The target was a DUF1653 domain-containing protein from Katanobacteria, or possibly one domain of it.

Target sequence: MSHTSQEELQSRIHDACQRVDVSATYFHYKDIDRLKPYKIVSIALDEATEEVCVVYQAQYGERLTWIRTVQDFCSNVEVENVELARFSR

The starting binder was an antibody Fv: VH: EVQLVESGGGLIQPGGSLRLSCSASEFTSDNYDSTWVRQAPGKGLEWVSIIGAAGRAKYADSVKGRFSISRDDSRNTLYLQMNSLRAEDTAVYYCARRHVDDDPEATNYGLQIWGQGTMVTVSS VL: QSALTQPPSASGSPGQSVTISCTGTRSDVGRFVGLSWYQQHPGKAPKLIISEDSKRQSGVPARFSGSKSGNRASLTVSGLQTEDEADYYCSSLDYDTRFQVFGTGTKVTVL

Predicted structure:
């Protein structure tokens, strides 16, 4: 495992907060009619990997809380030659 | 097995208002999206409105601003308030439900449970 | 609403196969999400028979099958029986408009 300085970890968290609006409601790209909203619970570090993660909670169903890396959460998906944000506001 | 029963249909003049209700036969969890689908006599199916488990609502352009969907989970009842009714709103109105899957990757949008329908006739 | 186009009618004799097309724009035909098929007998509510392009619902005979490729979906009823005489509708979500849509409907007649 790499050992990341506290200053670099803090910088990664700050950068993540610029990419993820923690006050916004997000929708998964497969939620076409946008009836399955998520709220951002926190931006956190994975202790084992030191990756910055987005913790988000469904506002529907069993109201499950989910986690993804910021890179994955903010990534695009290409399906049938269309590029889509994985999660969008 | 859950059964849906619509009520509140009838004959009304243009410009009038009606409120449709859709009751479930037993209490269920709130893990459903609920929808109104209408069918004019001899015509096809048309989406009217949907309200998700999170309370977000959407409307077809033809009814937006005139119709309002709501749900009361404590009474296990779905409503459609229809205002400023027009002749083209004449139809059988069905309520229907689809299960809300907790998996964000789910792709099942089928309406699994339907009511019998209630007839709305808008005529002068 | 965006249209999913179906032939207005289709017919076959008992034991034959009937295929119903459902054609739309790329985003209309269940892109990234499932496309559903409904059967409606006269005077009855629609019944979901296929979801997720090809998944038969409980109690639906195996002679009903669905498929999808690009902006076109198909429902095939093989071994046609008299009780299969009904109206059939496809349905999905339009990704561009984010609105739900039904197909124009197909009346199947058993000769």
């Amino acid at each position: 495992m790499s050992h990341t300085s506290q200053e670099e970890l803090q910088s990664r968290i700050h950068d993540a907060c610029q990419r993820v609006d923690v006050s916004a409601t997000y929708f998964h790209y497969k939620d076409i009619d946008r009836l399955k909203p998520y709220k951002i619970v926190s931006i956190a570090l994975d202790e084992a990997t030191e990756e910055v993660c987005v913790v988000y909670q469904a506002q529907y169903g069993e109201r499950l809380t989910w986690i993804r890396t910021v890179q994955d959460f903010c990534s695009n998906v290409e399906v049938e030659n269309v590029e889509l944000a994985r999660f969008s506001r | 097995e859950v059964q849906l029963v619509e009520s509140g249909g009838g004959l009304i003049q243009p410009g009038g208002s009606l409120r449709l209700s859709c009751s479930a036969s037993e209490f269920t969890s709130d893990n459903y999206d609920s929808t109104w689908v209408r069918q004019a006599p001899g015509k096809g199916l048309e989406w009217v409105s949907i309200i998700g488990a999170a309370g977000r609502a959407k409307y077809a352009d033809s009814v937006k601003g005139r119709f309002s969907i709501s749900r009361d989970d404590s009474r296990n009842t779905l409503y459609l308030q229809m205002n400023s009714l027009r002749a083209e709103d004449t139809a059988v109105y069905y309520c229907a439900r689809r299960h809300v899957d907790d998996d964000p990757e789910a792709t099942n949008y089928g309406l699994q449970i339907w009511g019998q329908g209630t007839m709305v006739t808008v005529s002068s | 609403q965006s249209a999913l186009t179906q032939p207005p009618s289709a017919s076959g004799s008992p034991g034959q196969s009937v295929t119903i097309s459902c054609t739309g724009t790329r985003s209309d035909v269940g892109r990234f999400v499932g496309l559903s098929w409904y059967q409606q007998h006269p005077g009855k509510a629609p019944k979901l028979i296929i979801s997720e392009d090809s998944k038969r619902q409980s109690g639906v005979p195996a002679r009903f099958s669905g498929s999808k490729s690009g902006n076109r979906a198909s429902l095939t009823v093989s071994g046609l029986q008299t009780e299969d005489e009904a109206d059939y509708y496809c349905s999905s979500l339009d990704y561009d408009t984010r609105f739900q849509v039904f197909g124009t409907g197909t009346k199947v007649t058993v000769l």

The site consisted mostly of loops: the stretch from His28 to Pro37, a segment around Tyr60, and Glu80, with neighbouring strands supplying Tyr38, Trp66, Val79 and Leu84. Numbering is sequential along each chain; antibody residues are marked VH or VL, and unmarked residues belong to the target. Every structure and effect on binding described here was predicted by computation, not measured.

The first mutant was VH N31F+A54E with VL L35V. VH Asn31 had rested against Gly61 and VH Ala54 against Pro37, while VL Leu35 had no lasting contact. Predicted affinity increased, and this became the working design. VH Phe31 reached Glu62 as well as Gly61, VH Glu54 met Tyr60, and VH Pro104 gained Tyr38. Broader packing may explain the gain, though no substitution was tested alone.

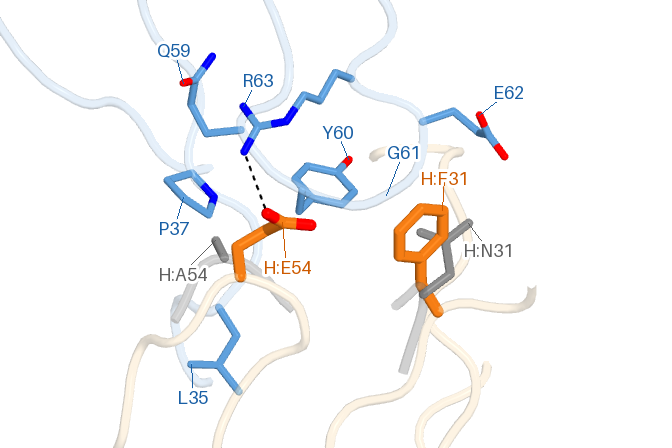
VH N31F+A54E near Pro37, Tyr60, Gly61 and Glu62, with old side chains gray, new ones orange and target residues blue. Each close-up shows one of several predicted models, with close polar atoms joined by dashes; only those that persist from model to model count as bonds in the text.

In VH Q112E with VL F32L, only VL Phe32 had steadily engaged the target, touching Tyr29, Ile32, Val79 and Val82 and bonding through its backbone to Glu80. Predicted affinity hardly moved, so the working design stood. VL Leu32 lay against Tyr29, Ile32, Val79 and Leu84, suggesting that this hydrophobic patch did not require an aromatic partner.

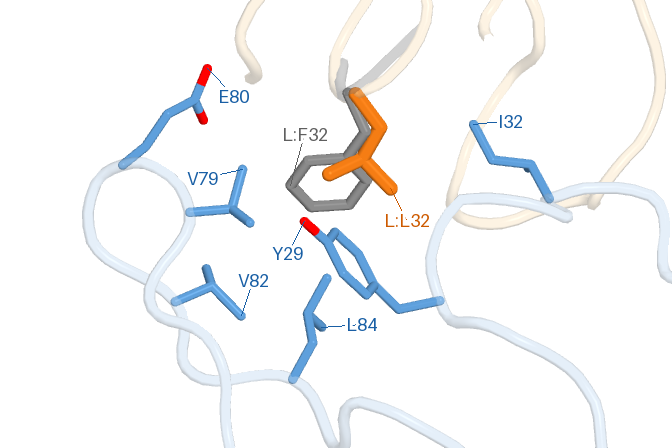
VL F32L among Tyr29, Ile32, Val79 and Leu84.

VH D103Y+E105D altered CDR-H3, where the backbone of VH Asp103 had hydrogen-bonded to Lys36, and VH Glu105 had bonded to His28 and formed salt bridges with Lys30 and Arg68. The modelled interface improved, and both substitutions were carried forward. VH Tyr103 kept the backbone bond and added packing against Trp66, whereas VH Asp105 only grazed the target. The aromatic contact, with a new backbone bond between VH Asp30 and Gly61, may have outweighed the lost salt bridges.

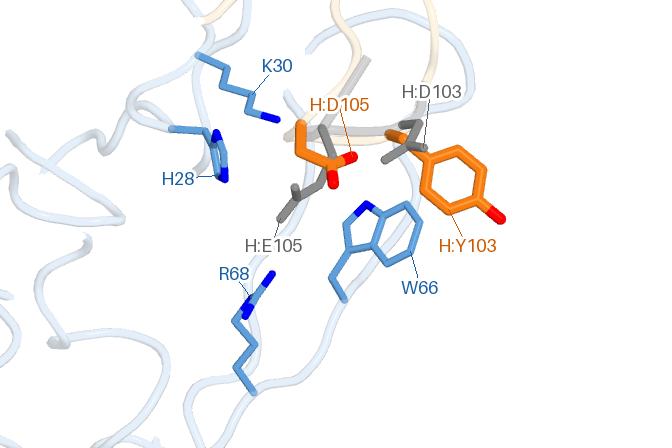
VH D103Y+E105D beside His28, Lys30, Trp66 and Arg68.

Next came VH D33E with VL R98K. VH Asp33 had brushed Leu35, while VL Arg98 had touched Ile32 and Arg34 and bonded to the Ile32 backbone. The pair was expected to hurt and was dropped. VL Lys98 retained only the Ile32 packing, and VH Glu33 stayed marginal. Lysine perhaps lacked the reach and geometry for arginine's hydrogen bond.

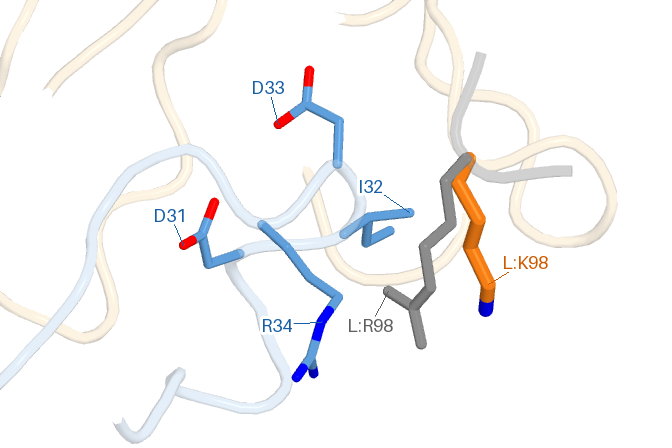
VL R98K beside Ile32 and Arg34.

VH F31L+D101Y+P104I replaced the phenylalanine against Gly61 and Glu62, the aspartate whose backbone bonded to Lys36, and the proline nestled among His28, Tyr38 and Trp66. Predicted affinity decreased sharply. VH Leu31 kept only Gly61, VH Tyr101 skimmed Tyr60, and VH Ile104 lost Tyr38 and Trp66. Backbone bonds to His28 and Lys36 vanished, suggesting that CDR-H3 had been unseated.

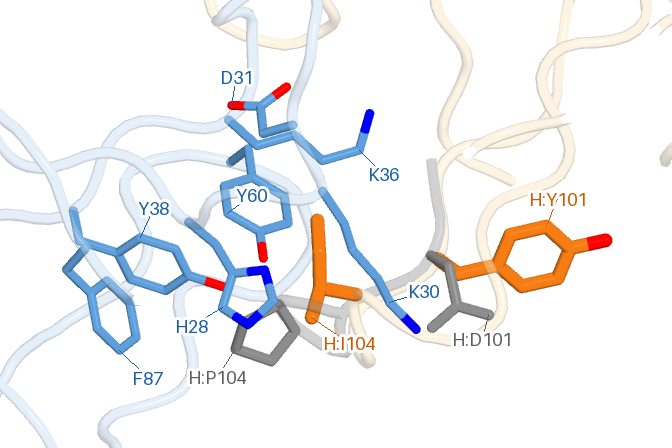
VH D101Y+P104I near His28, Lys36, Tyr38 and Tyr60.

VL D28G+V33Y removed an aspartate close to the like-charged Glu80 and enlarged a valine touching Lys30 and Ile32. The model found this mutant about as likely to bind, and it was not adopted. VL Gly28 made no stable contact, and VL Tyr33 met Ile32 and Val79. Any relief of repulsion may have been offset by VL Phe32 leaving Leu84.

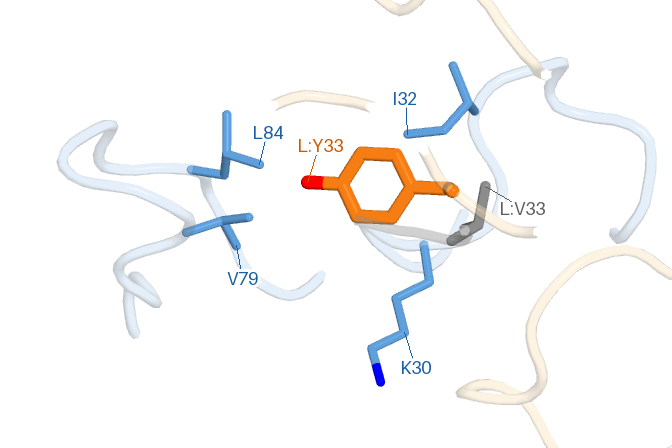
VL V33Y near Lys30, Ile32 and Val79.

VH D105H was paired with VL L93V. VH Asp105 had lain at the fringe of His28 and Lys30, and VL Leu93 against Ile32 and Asp33. The mutant was expected to be a weaker binder. VH His105 remained peripheral, the shorter VL Val93 no longer reached Asp33, and VH Pro104 lost its backbone bond to His28. Either loss could have contributed.

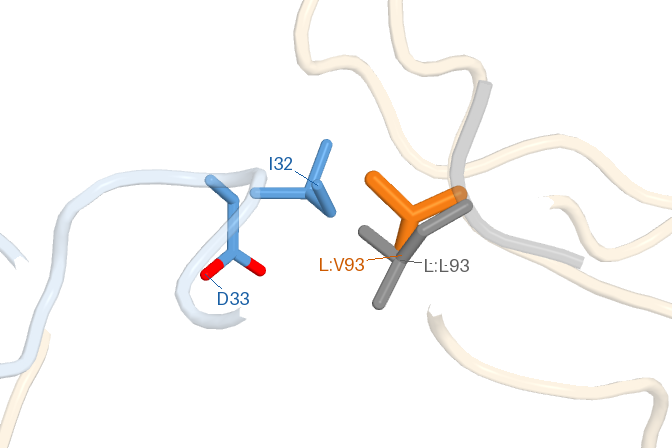
VL L93V beside Ile32 and Asp33.

VH E54T+P104H changed a glutamate, by now resting on Pro37, and the proline among His28, Tyr38 and Trp66. The modelled interface deteriorated greatly. Although VH Thr54 touched Pro37, Gln59 and Tyr60, and VH His104 hydrogen-bonded to Tyr38, the proline's Trp66 contact and backbone bond to His28 were gone. The new contacts apparently could not replace its fit.

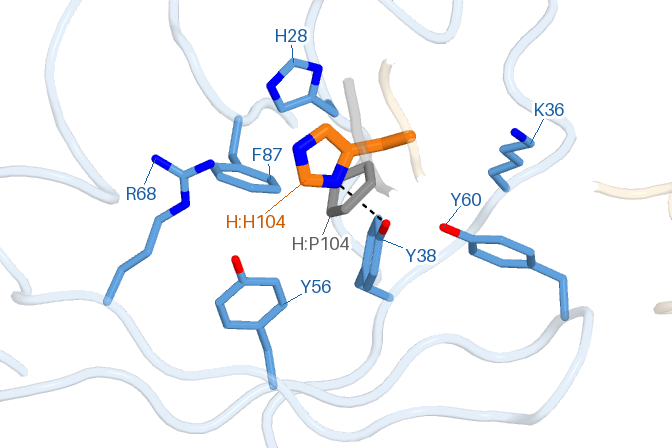
VH P104H near His28, Lys36 and Tyr38.

Another mutant combined VH D101P+D105E with VL Y95R. VH Asp101 had bonded to Lys36, VH Asp105 had made only glancing contact, and VL Tyr95 had covered Ile32 and Leu84. By the model, it was less likely to bind. VH Glu105 touched His28, but VH Pro101 lost the Lys36 bond and VL Arg95 scarcely reached Ile32. A constrained backbone and poorer hydrophobic packing were both plausible causes.

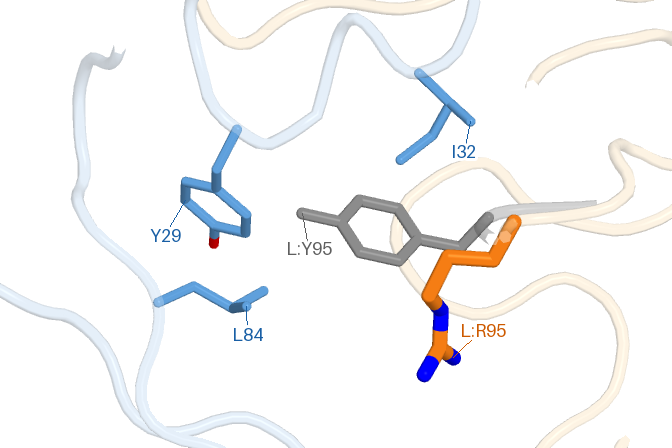
VL Y95R near Tyr29, Ile32 and Leu84.

VH E54Q with VL R31S+L93W involved VH Glu54 on Pro37, VL Arg31 salt-bridged to Glu80 and touching Val82, and VL Leu93 on Ile32 and Asp33. Predicted affinity was essentially unchanged, and none was kept. VL Ser31 fell out of contact and VH Gln54 nearly did, but VL Trp93 preserved the packing and hydrogen-bonded to Asp33, which also gained a salt bridge with VH Lys58. Gains and losses probably balanced.

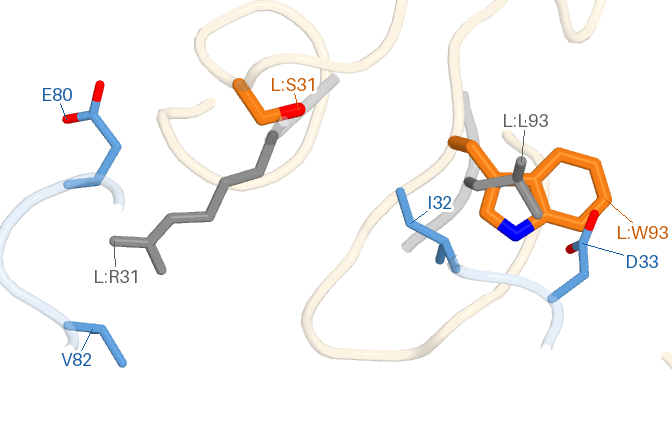
VL R31S+L93W with Ile32, Asp33, Glu80 and Val82.

VH D33Y with VL Y95R+R98E revisited VH Asp33 near Leu35, VL Tyr95 on Ile32 and Leu84, and VL Arg98 on Ile32 and Arg34. The set was expected neither to help nor to hurt, leaving the working design in place. VH Tyr33 and VL Arg95 bonded to the backbones of Leu35 and Tyr29, respectively, and VL Glu98 formed a salt bridge with Arg34. These gains may have been cancelled by lost backbone bonds to Ile32 and Gly61, and by VL Phe32 leaving Val79 and Leu84.

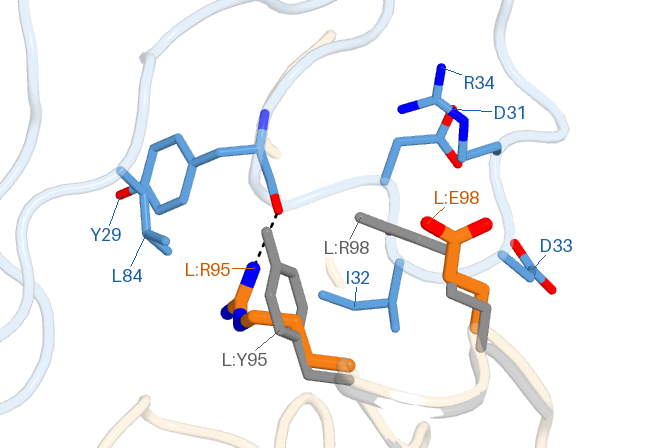
VL Y95R+R98E near Tyr29, Ile32, Arg34 and Leu84.

VH E54L+R56L replaced the glutamate on Pro37 and an arginine lying loosely over Phe27, Leu35 and their neighbours. The modelled interface was about as good as before, and the pair was set aside. Both leucines met Pro37, with VH Leu54 also on Gln59 and VH Leu56 on Leu35, but VH Lys58 lost its bond to the Asp33 backbone. This edge seemed to accept charged and nonpolar residues alike.

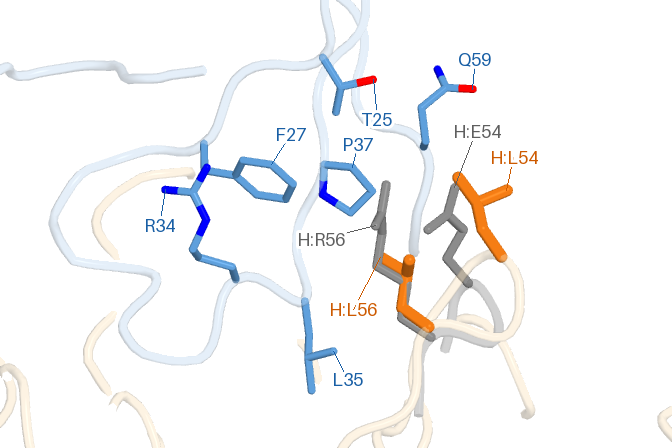
VH E54L+R56L near Phe27, Leu35, Pro37 and Gln59.

VH P104V with VL Y95K exchanged the proline against His28, Tyr38 and Trp66 and the tyrosine against Ile32 and Leu84. This mutant was expected to be a far weaker binder. VH Val104 touched His28, Asp31 and Lys36 but lacked Tyr38, Trp66 and the backbone bond, while VL Lys95 lost Leu84. Valine resembles proline in size, so the missing property may have been the ring's restraint of the backbone.

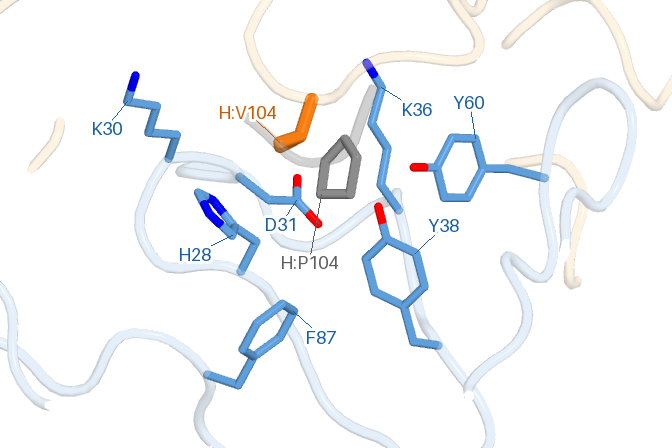
VH P104V near His28, Asp31, Lys36 and Tyr38.

In VH D102E+Y103S with VL Y95L, the original aspartate had bonded to Tyr60 and Glu62, and the tyrosines had covered Trp66 (VH) and Ile32 and Leu84 (VL). Predicted affinity decreased steeply. VH Glu102 kept its bonds but brought its charge close to Glu62, VH Ser103 lost Trp66, and VL Leu95 lost Leu84. Repulsion and reduced packing probably acted together.

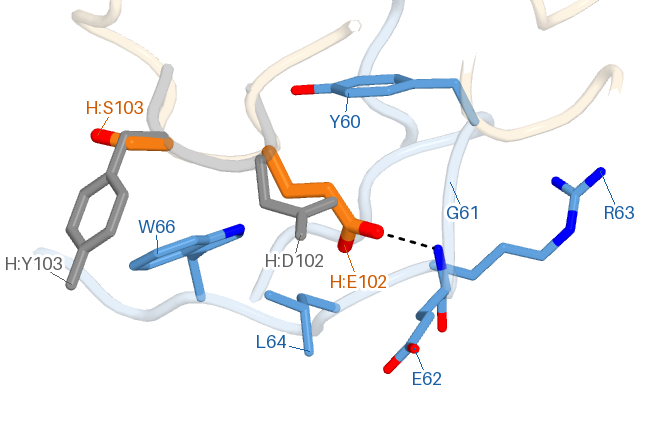
VH D102E+Y103S beside Tyr60, Glu62, Leu64 and Trp66.

VH D101Y+P104E+D105T changed the aspartate bonded to Lys36, the proline in the aromatic cluster, and the aspartate skirting His28 and Lys30. The model made this mutant much less likely to bind. VH Glu104 hydrogen-bonded to Tyr56 and paired with Arg68 but gave up His28 and Trp66, while VH Tyr101 and VH Thr105 hardly engaged. Again, new polar contacts seemed a poor exchange for the loop's original fit.

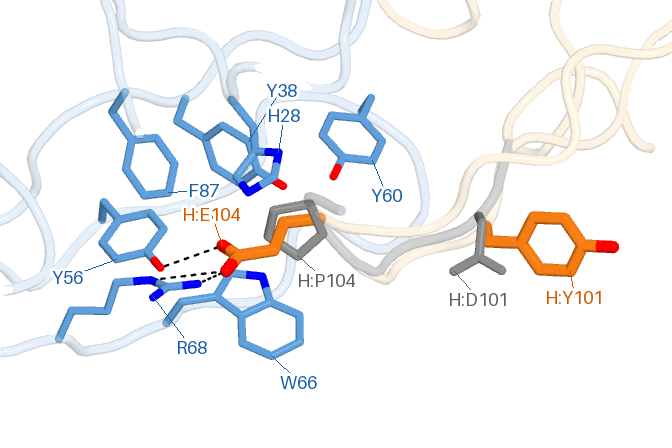
VH D101Y+P104E near Tyr38, Tyr56, Tyr60 and Arg68.

The best design overall carried VH N31F+A54E+D103Y+E105D and VL L35V, and its interface was predicted with confidence.

Final sequence: VH: EVQLVESGGGLIQPGGSLRLSCSASEFTSDFYDSTWVRQAPGKGLEWVSIIGAEGRAKYADSVKGRFSISRDDSRNTLYLQMNSLRAEDTAVYYCARRHVDDYPDATNYGLQIWGQGTMVTVSS VL: QSALTQPPSASGSPGQSVTISCTGTRSDVGRFVGVSWYQQHPGKAPKLIISEDSKRQSGVPARFSGSKSGNRASLTVSGLQTEDEADYYCSSLDYDTRFQVFGTGTKVTVL

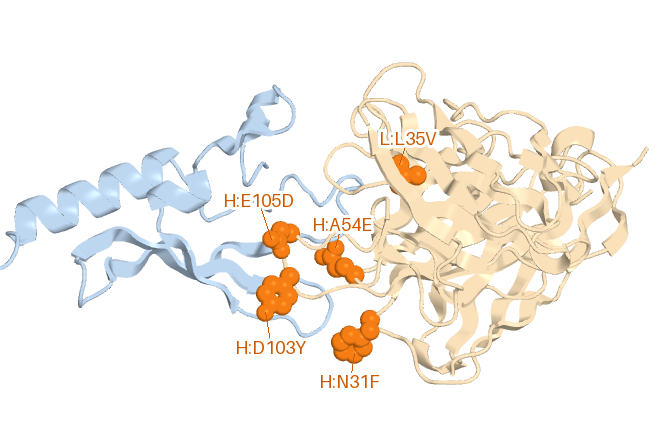
The final complex, with the target pale blue, the binder pale orange and substituted side chains as orange spheres.

For this target, the predictions favor a CDR-H3 with backbone bonds to His28 and Lys36, tyrosine at VH 103 against Trp66, and proline at VH 104 among His28, Tyr38 and Trp66. Every mutant lacking that proline fared far worse, although each had other substitutions. They also favor keeping aspartate at VH 101 and 102, with phenylalanine at VH 31 over Gly61 and Glu62. Around Ile32, they favor bulky hydrophobic side chains: phenylalanine or leucine at VL 32, leucine or tryptophan at VL 93, and tyrosine at VL 95, where arginine was tolerated only in a mutant that preserved its Leu84 contact. They argue against shortening VL 93, reshaping CDR-H3, or trading its aromatic packing for new hydrogen bonds and salt bridges.